Reading a small helical target: which nanobody side chains suit it?

How does a nanobody hold a small helical surface that is greasy in the middle and charged around the edge? Oily side chains are needed to cover the middle, yet each one sits close to arginines and glutamates that can repel a badly placed charge. The target is a nucleotidyltransferase from Methylobacterium, and the sequence used may be only one domain of it.

Target sequence: METEAAAYCRLFKAALVFTHSREDVEDLWRINAETRRRYDLTEVHVADLVQSVRQHLETLRKREIRGA

Starting nanobody sequence: QVQLQESGGGLVMTGGSLRLSCAVSGRTFSIGLMAWFRQAPGKEREFVSGMLWEATPSYSADSVKDRFTISRDKTKNTVYLQMNSLKPEDTAVYYCAAQGRRRLLLDFPPEDFDYWGQGTQVTVSS

Computed backbone of the complex, before any changes:
């Protein structure tokens, strides 16, 4: 059975598909700050989200370098 | 601008099934999150099930998660709610709702949704 916190994390990671720049990623993270607080996220949940964000930012950085 | 139109409601017996549809039109490229809500007489609207428009993950309220399934068909611009094992307490007006992709809050309070359909009545009888 999936907890609310786990479901939120799964959705957040999937929503990265809508982000195409560092600014998009930072906006998504920022506007969801209150939502993250509302769920009872463990340190493991937060680390998982941060890792997903970092991986996505690296992908975007590689695209920017290639397009520059 | 996005328009949402629900259909498929009606009267069904306890234990029965029903599939609701939500036709999505207008600027469908701007949609991020879709959800179903319901409102029973004398109660506030409550979240039922939601999913991202461009991804497969979904989430459903505990009260329905083993009985109701949200899905979508992007070629038809339609979101569905498959409701199985219906109970009298599922009786409500069901609403389709959407959040735009540029302000995704990834949470399901009704006030976070920008677009709403008019609702379709589901009545579950004994």
């Amino acid at each position: 059975m999936e907890t609310e916190a786990a479901a939120y994390c799964r959705l957040f990671k999937a929503a990265l598909v809508f982000t195409h720049s560092r600014e998009d990623v930072e906006d998504l993270w920022r506007i969801n700050a209150e939502t993250r607080r509302r769920y009872d996220l463990t340190e493991v949940h937060v680390a998982d989200l941060v890792q997903s964000v970092r991986q996505h930012l690296e992908t975007l950085r590689k695209r920017e370098i290639r397009g520059a | 601008q996005v328009q949402l139109q629900e259909s498929g409601g009606g009267l069904v017996m306890t234990g029965g099934s029903l599939r609701l549809s939500c036709a999505v039109s207008g600027r469908t490229f701007s949609i991020g999150l879709m959800a179903w809500f319901r409102q029973a007489p004398g109660k506030e609207r409550e979240f039922v099930s939601g999913m991202l428009w461009e991804a497969t993950p979904s989430y459903s309220a505990d009260s329905v998660k083993d009985r109701f399934t949200i899905s979508r068909d992007k070629t038809k611009n339609t979101v569905y709610l498959q409701m199985n094992s219906l109970k009298p307490e599922d009786t409500a007006v069901y609403y389709c709702a959407a959040q735009g992709r540029r302000r995704l809050l990834l949470d399901f309070p009704p006030e976070d949704f920008d677009y709403w359909g008019q609702g379709t009545q589901v009545t579950v009888s004994s």

Residues are numbered straight along each chain, not by an antibody scheme. On the target, L11, A14, A15 and F18 supply grease, while E4, R10, E34 and R38 supply charge. The binder can reach out with three variable loops, CDR1, CDR2 and CDR3. Every pose and every verdict below is computed, not measured: a structure prediction model judges how convincing each interface looks. The model cannot place the starting design on the target with any confidence. That design is the first baseline, and each variant is compared with the baseline of the moment.

What happens when binder P57 in CDR2 becomes tryptophan and binder L104 in CDR3 becomes phenylalanine (P57W, L104F)? Neither old residue has a trusted contact to lose, because the baseline has no reliable pose.

Result: This variant is less likely to bind, by the model, so the baseline stays. The new side chains have no reliable placement either, and the contacts cannot explain the drop.

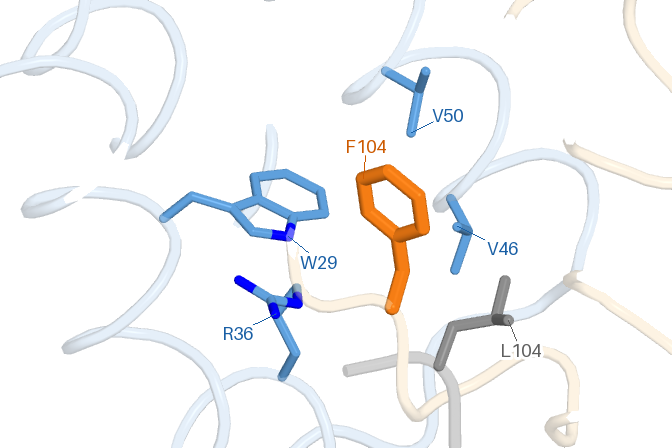
Close-up of L104F with the old binder laid onto the new pose: old side chain gray, new one orange, and target residues W29, R36, V46 and V50 blue. These views use one predicted model apiece and draw its polar contacts as dashes; the text goes by what most predictions agree on, which may be fewer bonds.

What if binder Y59 in CDR2 becomes isoleucine while binder P109 in CDR3 becomes arginine (Y59I, P109R)? Again, the old residues have no dependable contacts.

Result: By the model, the variant is more likely to bind, and it becomes the baseline. I59 now rests against target A7, Y8 and Y39, a good match of grease with mostly greasy or aromatic neighbors. R109 lies near target R38, a like charge that looks unhelpful by itself. The two swaps came together, so neither can claim the gain.

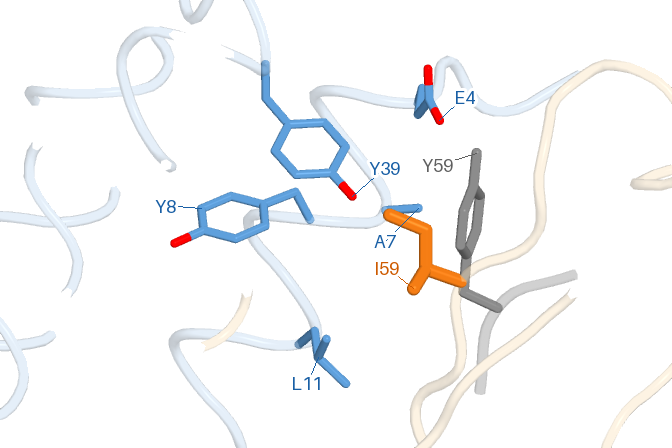
Close-up of Y59I, with target residues E4, A7, Y8, L11 and Y39.

Can CDR2 take a polar residue at 55 and a larger greasy one at 57 (A55N, P57L)? In the baseline, binder A55 only grazes target A14, and binder P57 lies against R10 and A14.

Result: The model finds this variant less likely to bind, and the baseline stays. N55 still only grazes A14, while L57 adds L11 to its neighbors. Elsewhere, the binder loses the S58 backbone hydrogen bond to R10 and the K65 side chain's bond to the backbone of E2. Those losses may outweigh the extra grease.

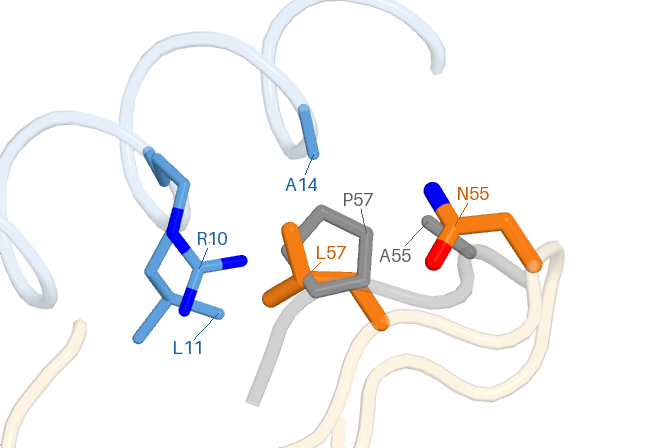
Close-up of P57L and A55N, with target residues R10, L11 and A14.

What do a charge at 52 and a small polar residue at 105 do (L52K, L105S)? Binder L52, in CDR2, nestles among target L11, A14, A15 and F18. Binder L105, in CDR3, lies against I31 and N32.

Result: Far less likely to bind, by the model; the baseline stays. The reliable pose disappears, so there are no new contacts to read. A likely reason is that lysine's charge is poorly suited to the greasy patch around L52, though L105S may share the blame.

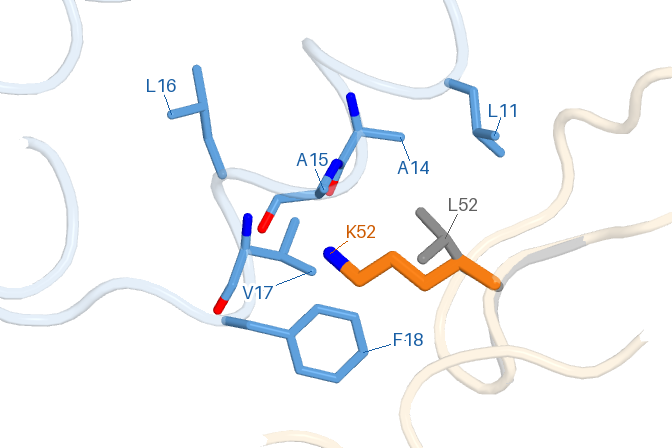
Close-up of L52K, the variant laid onto the earlier design's pose, with target residues L11, A14, A15, L16, V17 and F18.

Does more grease at both 55 and 101 help (A55F, R101L)? Binder A55 in CDR2 grazes A14, and binder R101 in CDR3 lies along F18.

Result: Binding becomes less likely, by the model, and the baseline stays. F55 does reach A14, V17 and F18, L101 keeps F18, and P57 gains L11. But L52 lets go of F18, and L105 lets go of N32. Perhaps the bulky ring at 55 takes space that L52 was using.

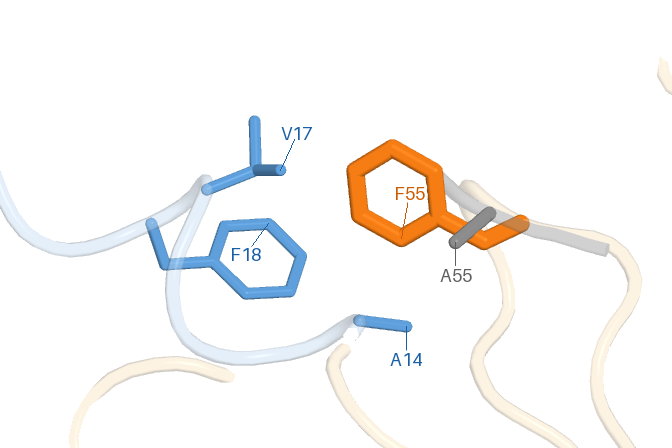
Close-up of A55F, with target residues A14, V17 and F18.

What if binder P57 becomes arginine and binder L106 becomes methionine (P57R, L106M)? P57 lies against R10 and A14. L106, in CDR3, sits among L11, F12 and N32, and its backbone hydrogen-bonds to N32.

Result: The variant is far less likely to bind, by the model, and the baseline is unchanged. No trustworthy pose remains. An arginine placed beside target R10 would probably be repelled, but the methionine swap cannot be cleared.

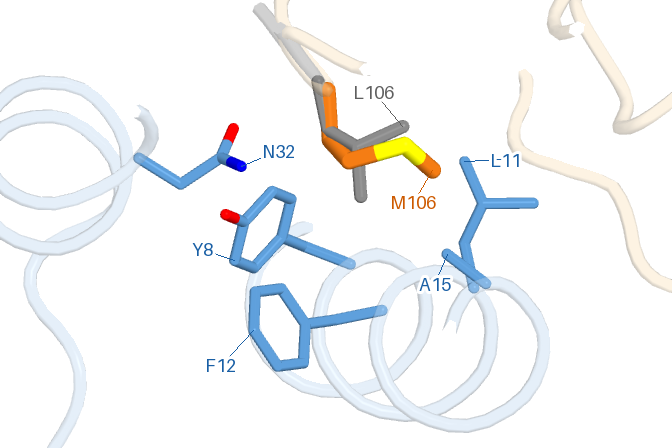
Close-up of L106M, with target residues Y8, L11, F12, A15 and N32.

Lysine returns at 52, this time with aspartate at 58 (L52K, S58D). How does the pair fare? Binder L52 covers L11, A14, A15 and F18, and binder S58, also in CDR2, hydrogen-bonds to R10 through its backbone.

Result: By the model, this one too is far less likely to bind, and the baseline stays. The pose is lost again. An acid near R10 is not an obvious clash, so suspicion falls more on the charge at 52, which both failed pairs share. It remains a suspicion, as L52K was never tried alone.

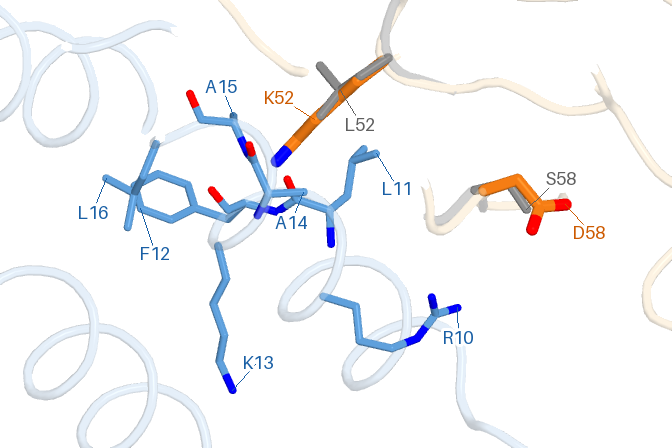
Close-up of L52K and S58D, the variant laid onto the earlier design's pose, with target residues R10, L11, F12, K13, A14, A15 and L16.

What does a single swap at 58, serine to asparagine (S58N), change? The old serine's contact is the backbone hydrogen bond to target R10.

Result: About equally likely to bind, by the model, so the baseline is kept. N58 makes the same backbone bond. Since the contact does not come from the side chain, exchanging one small polar side chain for another probably matters little.

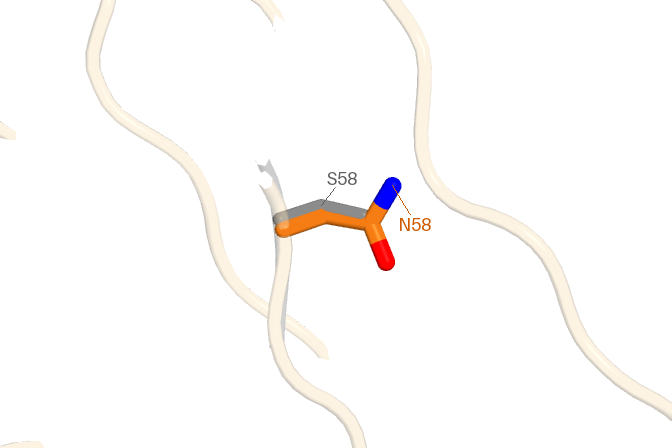
Close-up of S58N; no target residue is close enough to be drawn.

How do methionine at 55 and tyrosine at 57 compare with the small residues there (A55M, P57Y)? Binder A55 grazes A14; binder P57 touches R10 and A14.

Result: The model rates the variant less likely to bind, and the baseline stays. M55 settles against A14, and Y57 meets R10 and L11 while its side chain bonds to the backbone of A7. The price appears elsewhere: S58 loses its bond to R10, K65 loses its bond to E2, and I59 leaves Y8. Larger side chains here may disturb their neighbors.

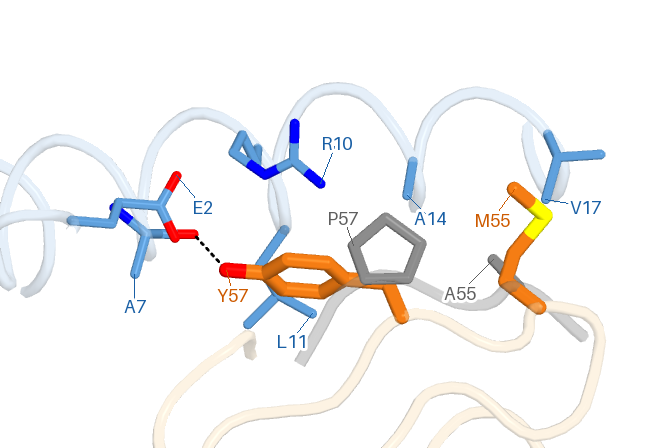
Close-up of P57Y and A55M, with target residues E2, A7, R10, L11, A14 and V17.

Next, methionine at 106 is paired with aspartate at 108, both in CDR3 (L106M, F108D). Binder L106 touches L11, F12 and N32 and bonds to N32 through its backbone; binder F108 lies against L11. What follows?

Result: Binding is far less likely, by the model; the baseline stays. The dependable pose is gone. Putting a charged acid where a ring met L11 is a plausible cause, but L106M is again present and the two are not separated.

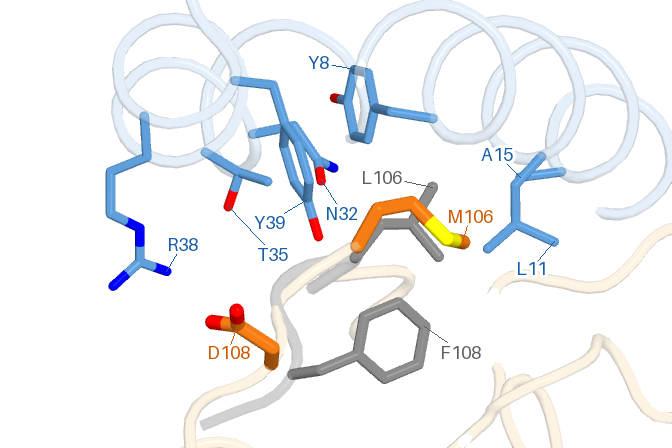
Close-up of L106M and F108D, with target residues Y8, L11, A15, N32, T35, R38 and Y39.

What if binder G32 in CDR1 gains a ring and binder P57 shrinks to alanine (G32F, P57A)? G32 only grazes target F18, and P57 touches R10 and A14.

Result: More likely to bind, by the model, and this variant becomes the baseline. F32 now lies against F18, and A57 meets L11. There are costs, as R101 and L104 leave F18 and L105 leaves N32. Two aromatic side chains suit each other, which may help, but the pair gives no way to divide the credit.

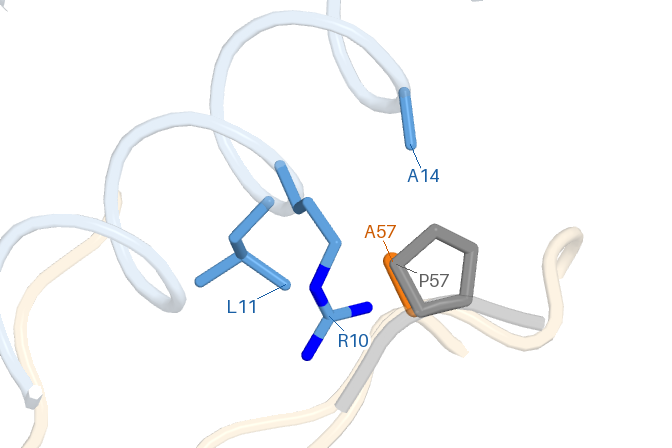
Close-up of P57A, with target residues R10, L11 and A14.

Can a residue that does not touch the target matter? Binder Q99, at the start of CDR3, has no lasting contact, and here it becomes leucine (Q99L).

Result: The model calls the variant more likely to bind, and it is the new baseline. L99 has no lasting contact either. Elsewhere, R101 returns to F18, and the L106 backbone gains a bond to Y8. The swap was made alone, so the gain belongs to it, but the contacts do not show how it works.

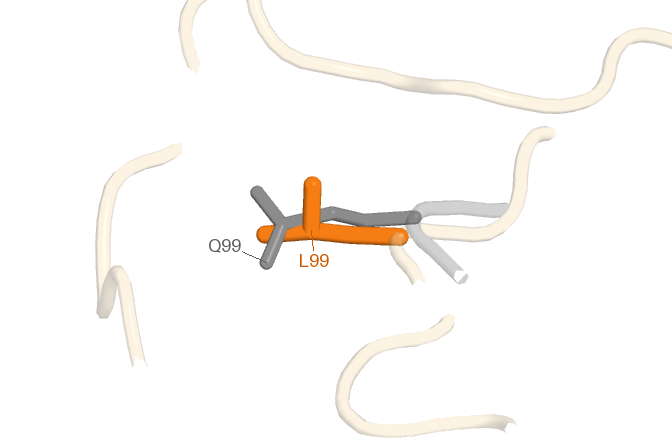
Close-up of Q99L; no target residue is close enough to be drawn.

How much depends on the CDR3 leucines (L104Y, L106S)? Binder L104 bonds to N32 through its backbone. Binder L106 sits among Y8, L11 and F12, with backbone bonds to Y8 and N32.

Result: Far less likely to bind, by the model, and the baseline stays. Y104 finds I31, but S106 merely brushes N32, T35 and Y39. F32, L52 and R101 all lose F18, despite some new contacts from A55, R103 and L105. Serine is probably too small and polar to replace leucine among those greasy neighbors.

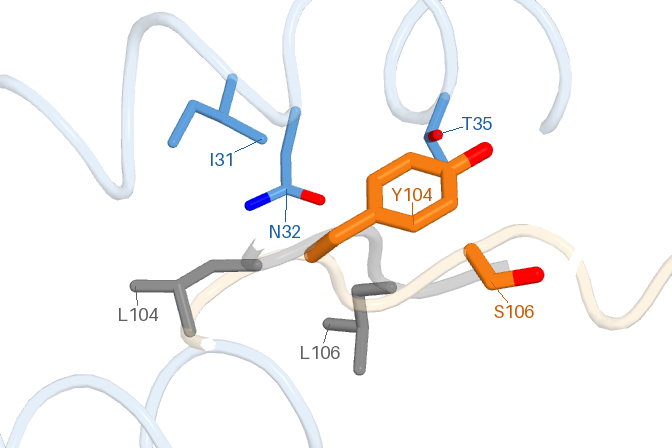
Close-up of L106S and L104Y, the old binder laid onto the new pose, with target residues I31, N32 and T35.

What if an acid in CDR2 becomes greasy and a CDR3 ring grows larger (E54I, F108W)? Binder E54 lies against F18, and binder F108 against L11.

Result: By the model, the variant is more likely to bind, and it becomes the baseline. I54 covers V17 as well as F18, W108 keeps L11, and I59 gains L11. L52 gives up L11, I59 gives up Y39, and L106 loses its bond to Y8. Grease suits V17 and F18 better than a charge does, a likely though unproven reason.

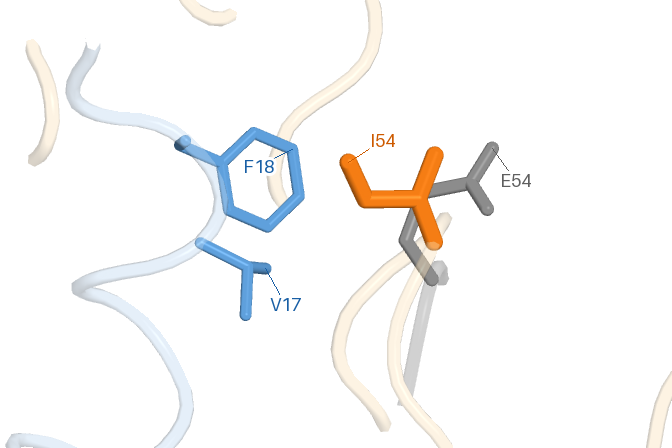
Close-up of E54I, with target residues V17 and F18.

Two residues that share target F18 now turn polar (F32S, R101Q). Binder F32 covers A15 and F18, and binder R101 lies along F18. Does the interface hold?

Result: The variant is far less likely to bind, by the model; the baseline stays. Neither S32 nor Q101 keeps a lasting contact, and D107 loses its hydrogen bond to T35. I59 swaps L11 for Y8 and Y39, and L52 regains L11. Losing the ring at 32 probably exposes grease on the target, though R101Q may contribute.

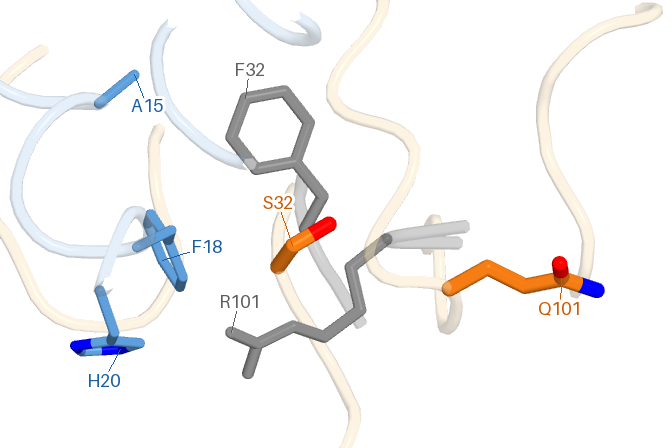
Close-up of F32S and R101Q, with target residues A15, F18 and H20.

What about arginine at both 32 and 58 (F32R, S58R)? Binder F32 covers A15 and F18, and the backbone of binder S58 bonds to R10.

Result: Much less likely to bind, by the model, leaving the baseline in place. R32 still lies against F18 but loses A15, while R58 keeps the backbone bond. R101 leaves F18, and L106 leaves Y8. Charge is a poor substitute for a ring over grease, and a second arginine near R10 may add repulsion.

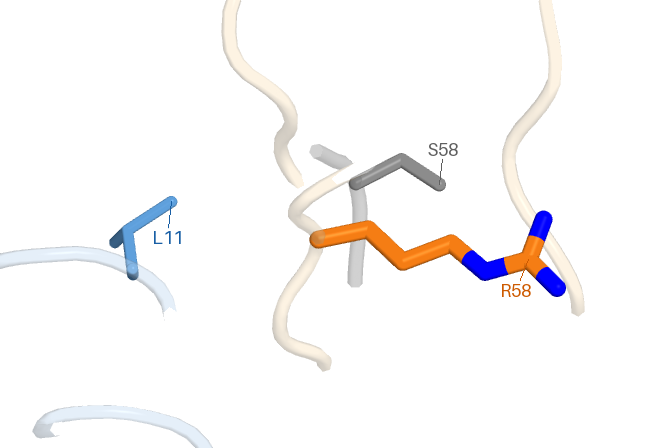
Close-up of S58R, with target residue L11.

Can CDR2 be trimmed (W53Y, A57G)? Binder W53 grazes F18, and binder A57 rests against L11.

Result: The model sees a variant less likely to bind, and the baseline stays. Neither Y53 nor G57 has a lasting contact. L52 also leaves F18, I54 leaves V17, and W108 leaves L11. Glycine has no side chain to offer L11, which may be part of the cause.

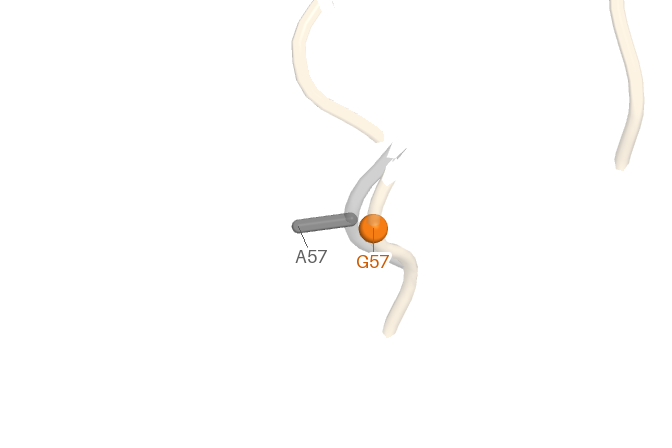
Close-up of A57G, the old binder laid onto the new pose; no target residue is close enough to be drawn.

Position 106 is tested again, now with threonine, alongside leucine at 108 (L106T, W108L). Binder L106 touches Y8, L11 and F12 and bonds to N32 through its backbone; binder W108 covers L11. What does the model say?

Result: Far less likely to bind, and the baseline stays. No reliable pose survives. Threonine is smaller and more polar than leucine, a likely handicap among Y8, L11 and F12, but the loss of the tryptophan could matter too.

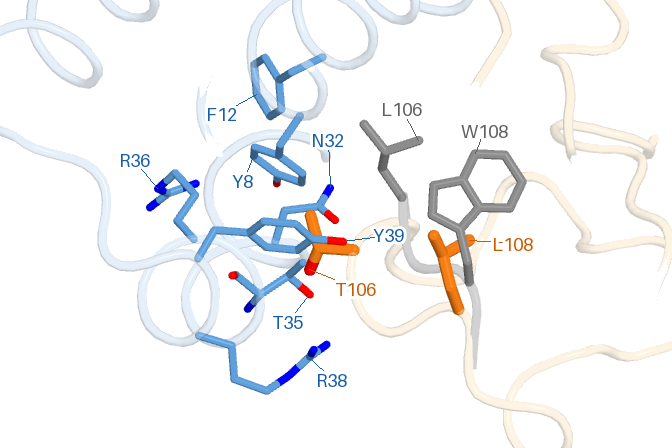
Close-up of L106T and W108L, the variant laid onto the earlier design's pose, with target residues Y8, F12, N32, T35, R36, R38 and Y39.

Finally, what if binder I59 goes back to tyrosine, and binder D112 in CDR3 also becomes tyrosine (I59Y, D112Y)? I59 lies against A7 and L11; D112 has no lasting contact.

Result: More likely to bind, by the model, and this variant becomes the baseline. Y59 keeps A7 and L11 and adds a hydrogen bond to E4. Y112 lightly touches E34. Tyrosine's mix of ring and polar group suits a spot with both grease and an acid, though D112Y may also help.

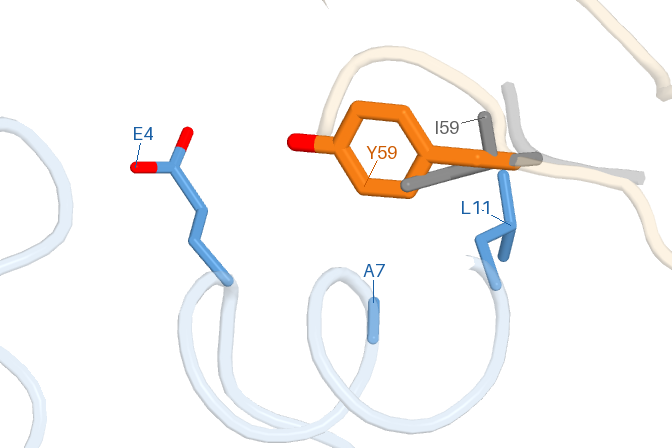
Close-up of I59Y, with target residues E4, A7 and L11.

This last variant is the best overall, and the model rates it far more likely to bind than the starting design, now with a confident interface. It differs from the start by G32F, E54I, P57A, Q99L, F108W, P109R and D112Y; position 59 is tyrosine once more.

Final nanobody sequence: QVQLQESGGGLVMTGGSLRLSCAVSGRTFSIFLMAWFRQAPGKEREFVSGMLWIATASYSADSVKDRFTISRDKTKNTVYLQMNSLKPEDTAVYYCAALGRRRLLLDWRPEYFDYWGQGTQVTVSS

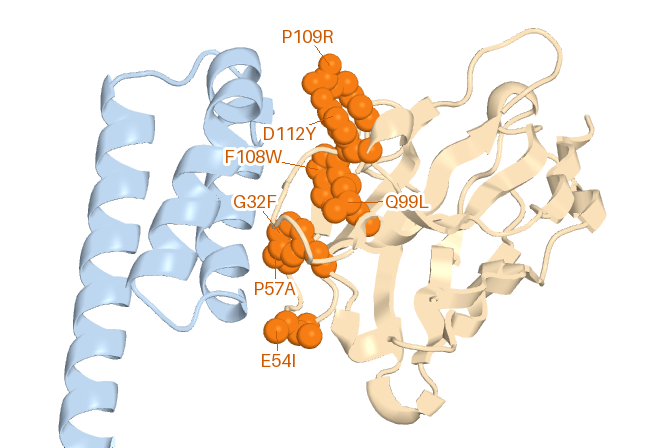
The whole final complex, target pale blue and binder pale orange, with the side chains that differ from the start as orange spheres.

What does this target want from a binder? The predictions favor grease over the patch formed by L11, A14, A15, V17 and F18. Binder F32, L52 and I54 cover much of it, with A57 and W108 against L11. Serine or arginine at 32 and lysine at 52 each came with a large predicted loss, always beside a second swap.

In CDR3, the predictions favor leucine at 106, among Y8, L11 and F12. Methionine, serine and threonine there all went with large losses, though never alone. L104 and L105 add contacts with F18, N32 and I31, and D107 forms a salt bridge with R38 and a hydrogen bond to T35.

Near R10, small is favored. At 57, alanine came with a gain, while leucine, tyrosine, tryptophan, arginine and glycine came with losses, all in pairs. At 55, no larger residue helped. At 58, serine and asparagine are equivalent, because the backbone makes the bond.

Position 59 depends on its surroundings: isoleucine arrived with one gain, and tyrosine, which reaches E4, with a later one. Q99L is a reminder that a useful swap need not touch the target. What the predictions advise against is charge over the greasy patch, extra positive charge beside R10, and bulk at 55 or 57 that costs neighboring contacts. Whether the final design truly binds remains to be tested.